# Redesigning a minibinder against an XRE family regulator

The surface this binder covered was a largely nonpolar patch, built from helices and their neighboring loops and edged with polar groups. It belongs to an XRE family transcriptional regulator from Blautia obeum, and the sequence used may be just one domain of that protein. The binder was a helical miniprotein of 74 residues.

Target sequence: MITKENFGARLSELRVGGGQNSAGEMSLALGQNPSYINRIENGKALPSMQGFFSICEYLKITPAEFFNDEVEQPGEIRALVEKLQKLPQEQLRLVEQITEQFLNK

Starting binder: MSEEDERLEELAEEAFDIAVRFIQAYLRAGDAELADEGAEGVFQAFENDEFTIEEKEEALERFREFADELEEEQ

All structures, and all verdicts on whether binding rose, fell or held, were computed rather than measured. Each step was compared with the reference, meaning the best design up to that point.

## Step 1: A35V+D36Q

Both substitutions fell in the binder's second helix. Ala35 had grazed the target's Ala64, while Asp36 had packed against the target's Thr62 and Ala64, hydrogen bonding to Thr62 and the Ala64 backbone.

With A35V+D36Q, the binder was predicted to bind far less tightly. No reliable bound arrangement emerged. Glutamine may have been too long for aspartate's hydrogen bonds, though valine could also have crowded the site.

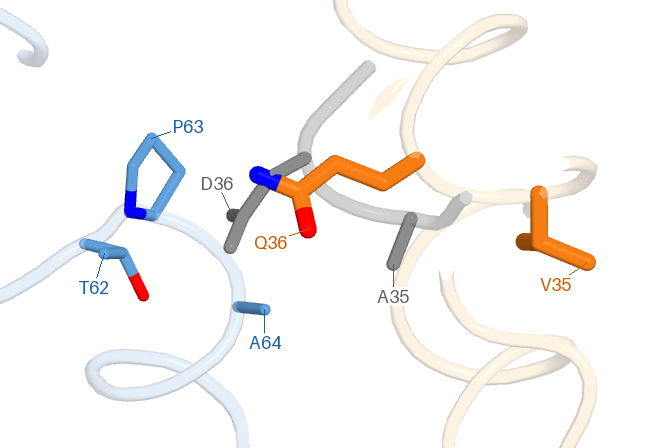
A35V+D36Q beside the target's Thr62, Pro63 and Ala64, with old side chains in gray, new ones in orange and target residues in blue. In every panel, a dashed line is a polar contact in that particular model; the text follows the consensus of the predictions, so the two can differ.

## Step 2: L27F+F43I

Leu27, in the binder's first helix, had rested on the target's Ala64, Phe67 and Asn68. Phe43, in the second, had covered the target's Met49, Gln50 and Phe53.

The predicted change in binding was a large decrease, and the variant could not be placed with confidence. Adding a ring at one site and removing one at the other could each have spoiled the fit.

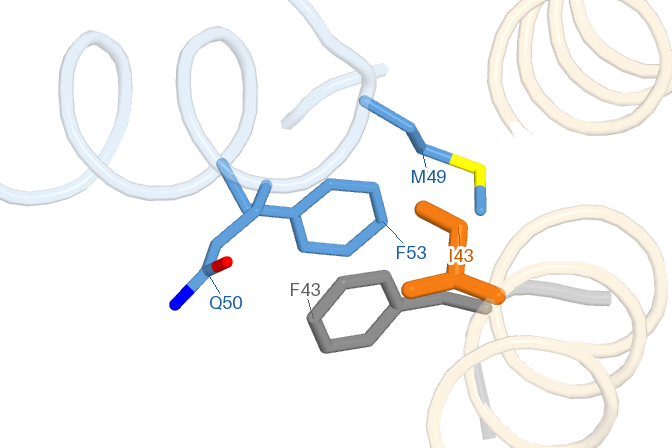
F43I, laid onto the earlier design's pose, with the target's Met49, Gln50 and Phe53.

## Step 3: A15V

Ala15, in the binder's first helix, had packed against the target's Met49.

The modelled grip of the A15V variant loosened sharply, leaving its position uncertain. Valine is bulkier than alanine and less comfortable in a helix, and either property might have mattered.

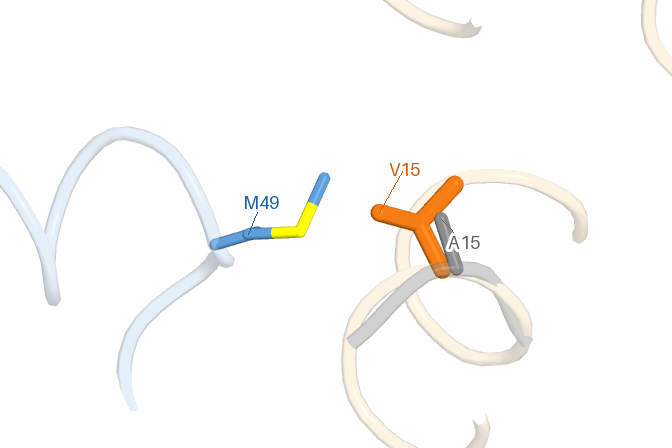
A15V, laid onto the earlier design's pose, with the target's Met49.

## Step 4: D36M

This step changed only the binder's Asp36, the hydrogen-bonding partner of the target's Thr62 and Ala64.

D36M greatly weakened predicted binding, and no convincing complex formed. Methionine cannot reproduce a carboxylate's hydrogen bonds, and its longer, nonpolar chain probably suited this polar spot poorly.

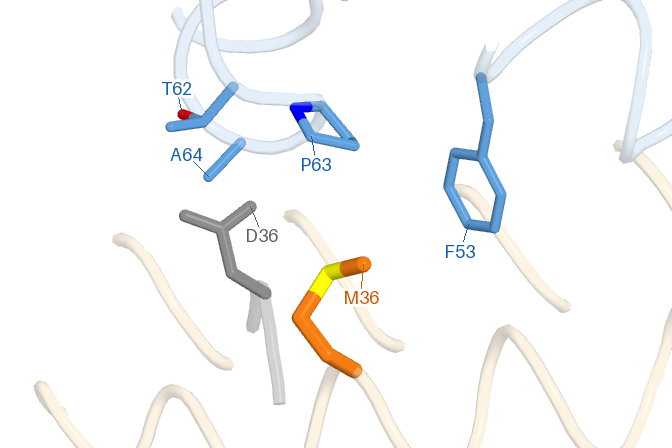
D36M with the target's Phe53, Thr62, Pro63 and Ala64.

## Step 5: L27E+A32L

The binder's Leu27 had lain against the target's Ala64, Phe67 and Asn68, while Ala32, in the second helix, had only brushed that same Ala64.

Predicted affinity fell far below the reference, with no dependable binding mode. A charge beside an aromatic ring and extra bulk near Ala64 were both plausible causes.

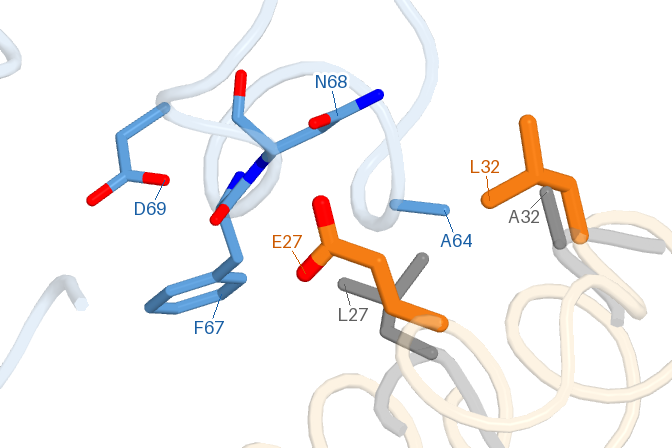
L27E+A32L with the target's Ala64, Phe67, Asn68 and Asp69.

## Step 6: V42M

Val42, in the binder's second helix, had made only light contact with the target's Met49.

The V42M form was expected to grip far less tightly, and its placement was unresolved. That light contact did not explain so large a loss, though methionine may have lacked room.

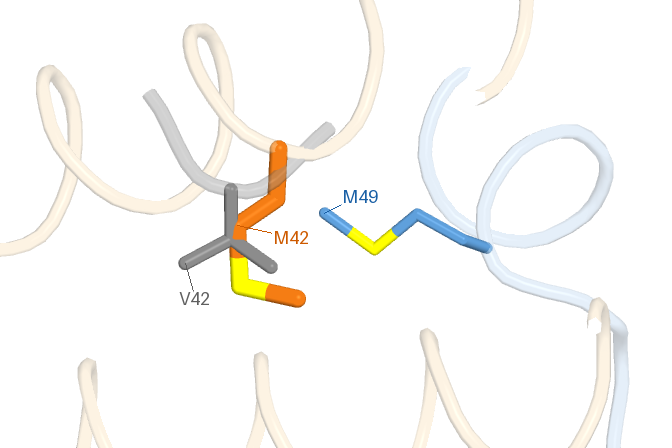
V42M with the target's Met49.

## Step 7: F22L

Phe22, in the binder's first helix, had no lasting contact with the target.

With F22L, the binder appeared in the model to bind more tightly, and it became the reference. Leu22 stayed clear of the target too, so contacts did not explain the gain. The smaller side chain may have helped the binder's own helices settle together.

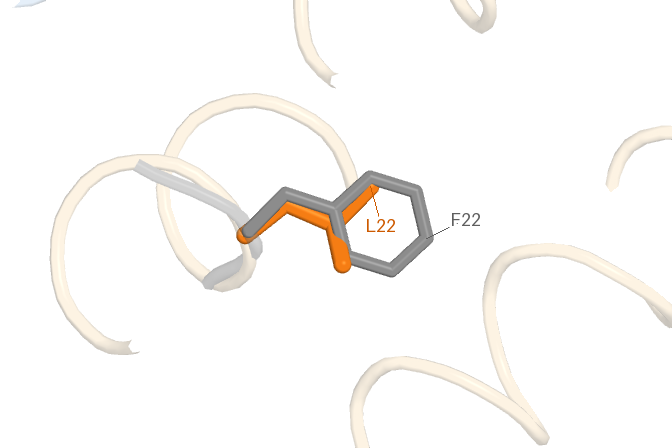
F22L, with no target residue close enough to be drawn.

## Step 8: L27M+E40R

The binder's Leu27 had packed on the target's Ala64, Phe67 and Asn68. Glu40, in the second helix, had just reached the target's Phe53.

The computed result was a steep decrease in binding, without a trustworthy pose. Methionine kept position 27 nonpolar but changed its shape, while arginine reversed the charge at position 40. Either could have been responsible.

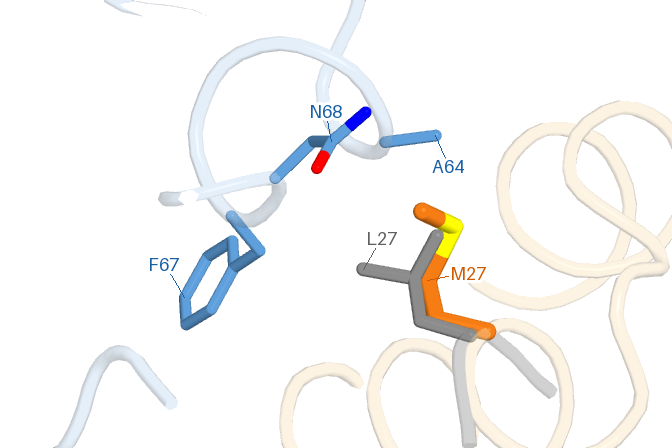
L27M with the target's Ala64, Phe67 and Asn68.

## Step 9: F16Q+F43T

Phe16, in the binder's first helix, had nestled against the target's Pro47, Ser48, Met49 and Phe52. The binder's Phe43 had met the target's Met49, Gln50 and Phe53.

The predicted grip of this variant slackened drastically, and the chains found no clear fit. Trading both rings for smaller polar groups probably stripped much of the nonpolar cover from Met49, though their separate effects were unknown.

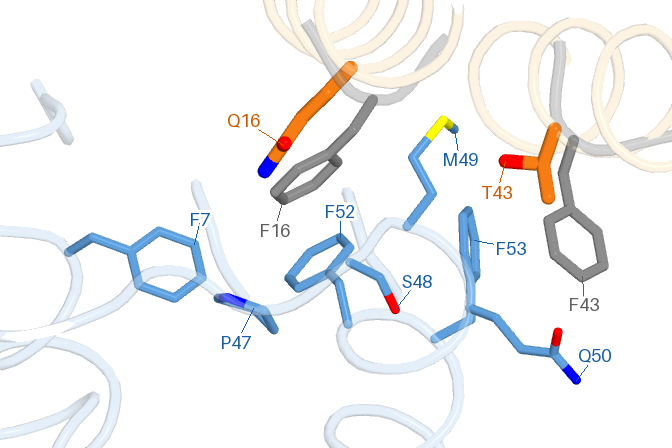
F16Q+F43T with the target's Phe7, Pro47, Ser48, Met49, Gln50, Phe52 and Phe53.

## Step 10: D36E

The binder's Asp36, hydrogen bonded to the target's Thr62 and the backbone of Ala64, was lengthened by one methylene group.

D36E severely weakened modelled binding and left the pose in doubt. Keeping the negative charge was not enough. Glutamine, methionine and glutamate are all longer than aspartate, which suggested that the site needed a short side chain with precisely placed oxygens.

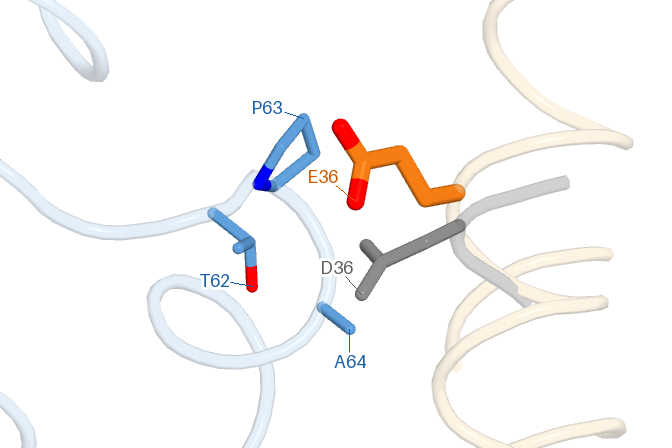
D36E with the target's Thr62, Pro63 and Ala64.

## Step 11: L27E

Here glutamate alone replaced the binder's Leu27, neighbor to the target's Ala64, Phe67 and Asn68.

Computed affinity showed a large decline from the reference, with no credible docked structure. L27E therefore did not need A32L to do damage. A carboxylate is costly to bury against Phe67, and the paired losses with phenylalanine and methionine hinted that leucine's shape mattered too.

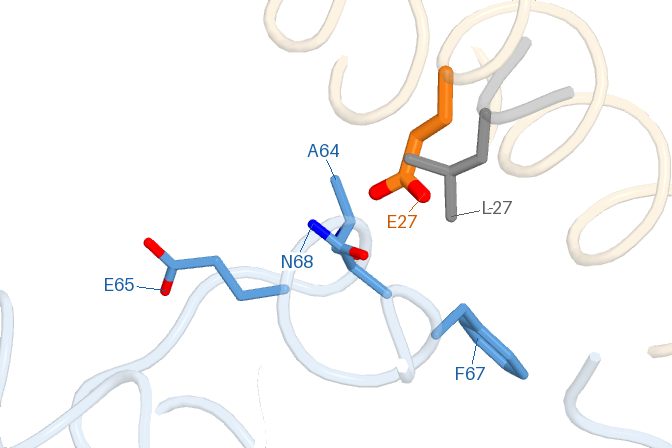
L27E with the target's Ala64, Glu65, Phe67 and Asn68.

## Step 12: F43Y

This substitution added a hydroxyl to the binder's Phe43, whose ring had lain across the target's Met49, Gln50 and Phe53.

The F43Y form was predicted to grip more tightly and became the reference, with F22L retained. Tyr43 touched the same residues. Unlike isoleucine and threonine, it preserved the aromatic ring, and its hydroxyl may have suited the polar surroundings of Gln50, although no new hydrogen bond appeared.

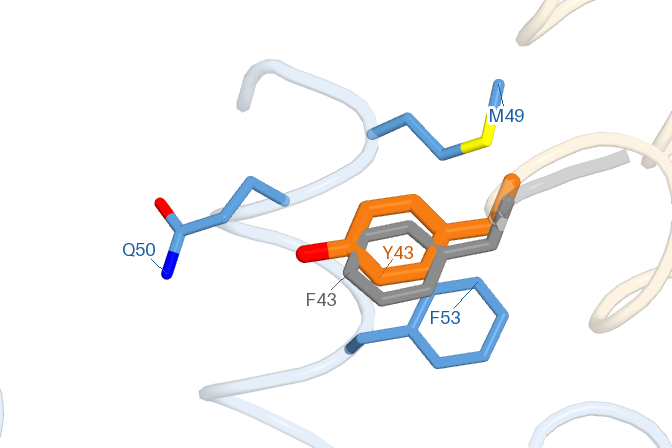
F43Y with the target's Met49, Gln50 and Phe53.

## Step 13: A19M+Q24N

Both positions lay in the binder's first helix. Ala19 had made no consistent target contact, and in the current reference Gln24 only skimmed the target's Met1 and Phe67.

With A19M+Q24N, the binder was predicted to bind more tightly, and both substitutions were carried forward. Met19 reached the target's Met49 and Phe52, while Asn24 packed on Met1 and hydrogen bonded to the backbone of Ile2.

Elsewhere, the binder's Phe16 exchanged contact with the target's Phe52 for Ser48, its Asp17 regained a salt bridge to Lys4, and its Ala39 met Pro63. Fuller nonpolar packing and a better seated amide may both have helped, but neither substitution was tested alone.

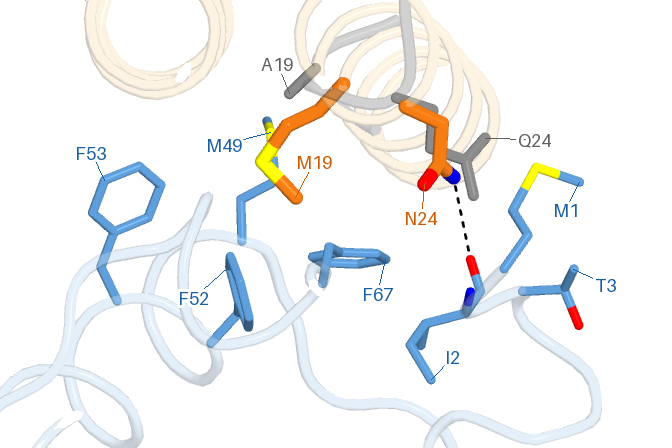
A19M+Q24N with the target's Met1, Ile2, Thr3, Met49, Phe52, Phe53 and Phe67.

## Step 14: S2T

Ser2, in the loop at the binder's N terminus, had no steady partner on the target.

The predicted change in binding was essentially none, so the reference stood. Thr2 also stayed off the interface, where an extra methyl presumably mattered little.

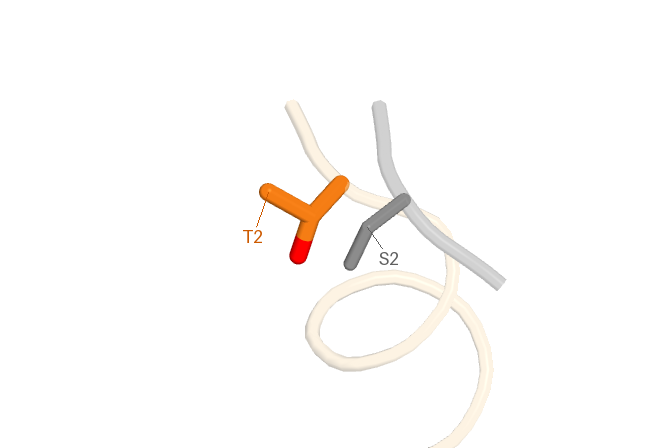
S2T, with no target residue near enough to show.

## Step 15: D5E

Asp5, early in the binder's first helix, had not engaged the target.

The modelled grip of the D5E variant neither tightened nor loosened appreciably, and it was not kept. Glu5 gained no contacts. The lengthening that was so costly at position 36 seemed harmless without an interface to fit.

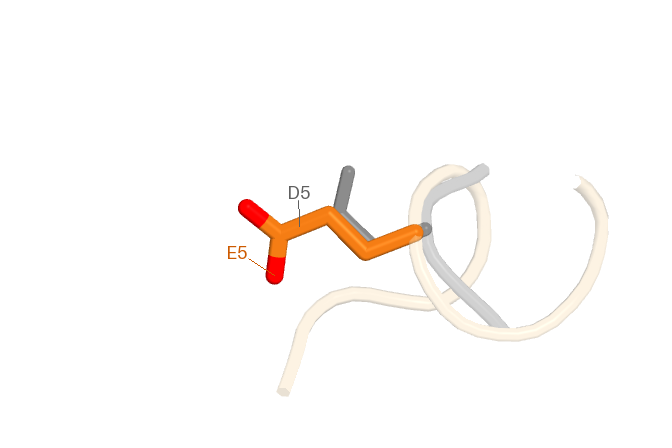
D5E, with no target residue within drawing range.

## Step 16: T52S+E54D

The binder's Thr52 sat in a loop and its Glu54 in the third helix, neither in regular contact with the target.

T52S+E54D had little effect on predicted binding and was set aside. Both new residues remained off the interface and preserved their predecessors' chemistry, which probably explained the tolerance.

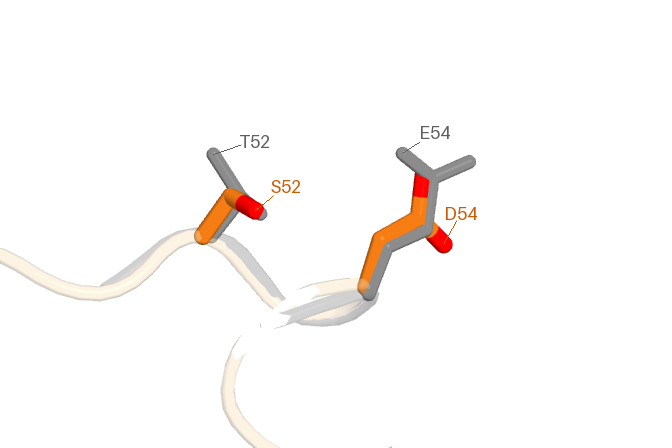
T52S+E54D, with no target residue close enough to appear.

## Step 17: E14R

Glu14, in the binder's first helix, had formed no persistent target contact.

Computed affinity showed no real departure from the reference, which stayed in place. Arg14 found no partner on the target either, so the charge reversal apparently went unfelt.

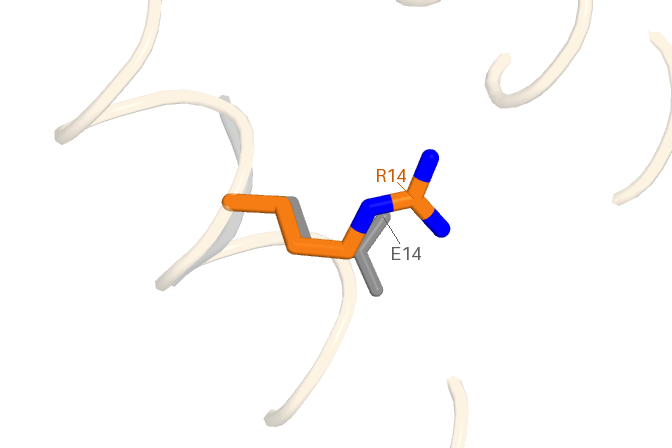
E14R, with no target residue near enough to be drawn.

## Step 18: T52S

This step changed only the binder's Thr52, the loop residue with no stable target contact.

The T52S form was expected to grip about as tightly and was not adopted. Ser52 made no steady contact either, and the lost methyl seemed dispensable, in line with step 16.

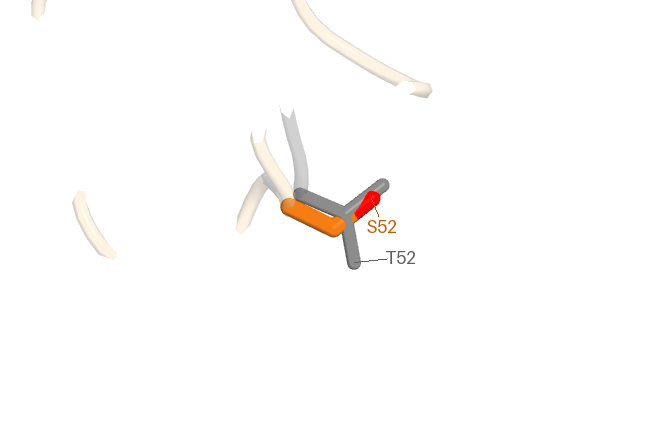
T52S, with no target residue close enough to show.

## What the target wants from a binder

The best design came from step 13 and carried A19M+F22L+Q24N+F43Y. It was predicted to bind far better than the starting design, with a confidently modelled interface.

Final binder: MSEEDERLEELAEEAFDIMVRLINAYLRAGDAELADEGAEGVYQAFENDEFTIEEKEEALERFREFADELEEEQ

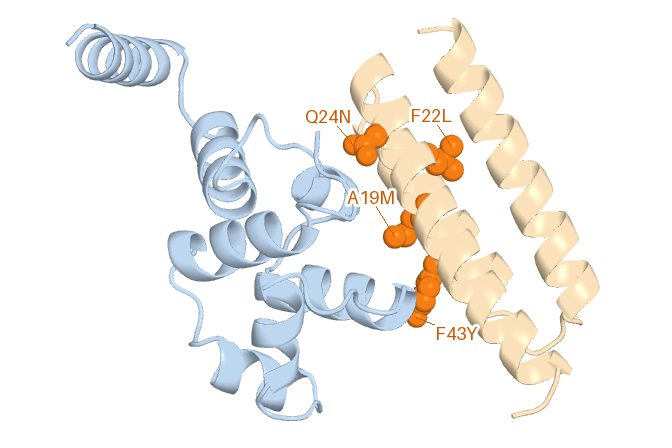
The whole final complex, with the target in pale blue, the binder in pale orange and side chains that differ from the start as orange spheres.

The predictions favored a close, mostly nonpolar shell around the target's Met49. On the binder, that meant small Ala15, compact Val42, long and flexible Met19, and aromatic rings at 16, 43 and 46, with tyrosine preferred at 43. The binder's Val20, Ile23 and Leu27 covered the target's Phe67, and its Ala39 met Pro63. Positions 20, 23, 39 and 46 were never varied, so their support was structural only.

At the polar edges, the models favored the binder's short Asp36 against the target's Thr62 and Ala64 backbone. They also placed its Asn24 against the Ile2 backbone and its Asp17 against Lys4. Away from the interface, they preferred leucine at binder position 22 and were indifferent to the changes tried at 2, 5, 14, 52 and 54.

The predictions argued against longer side chains at binder position 36, a negative charge at 27 and added bulk at 15 or 42. On the weaker evidence of paired substitutions, they also discouraged giving up the rings at 16 and 43.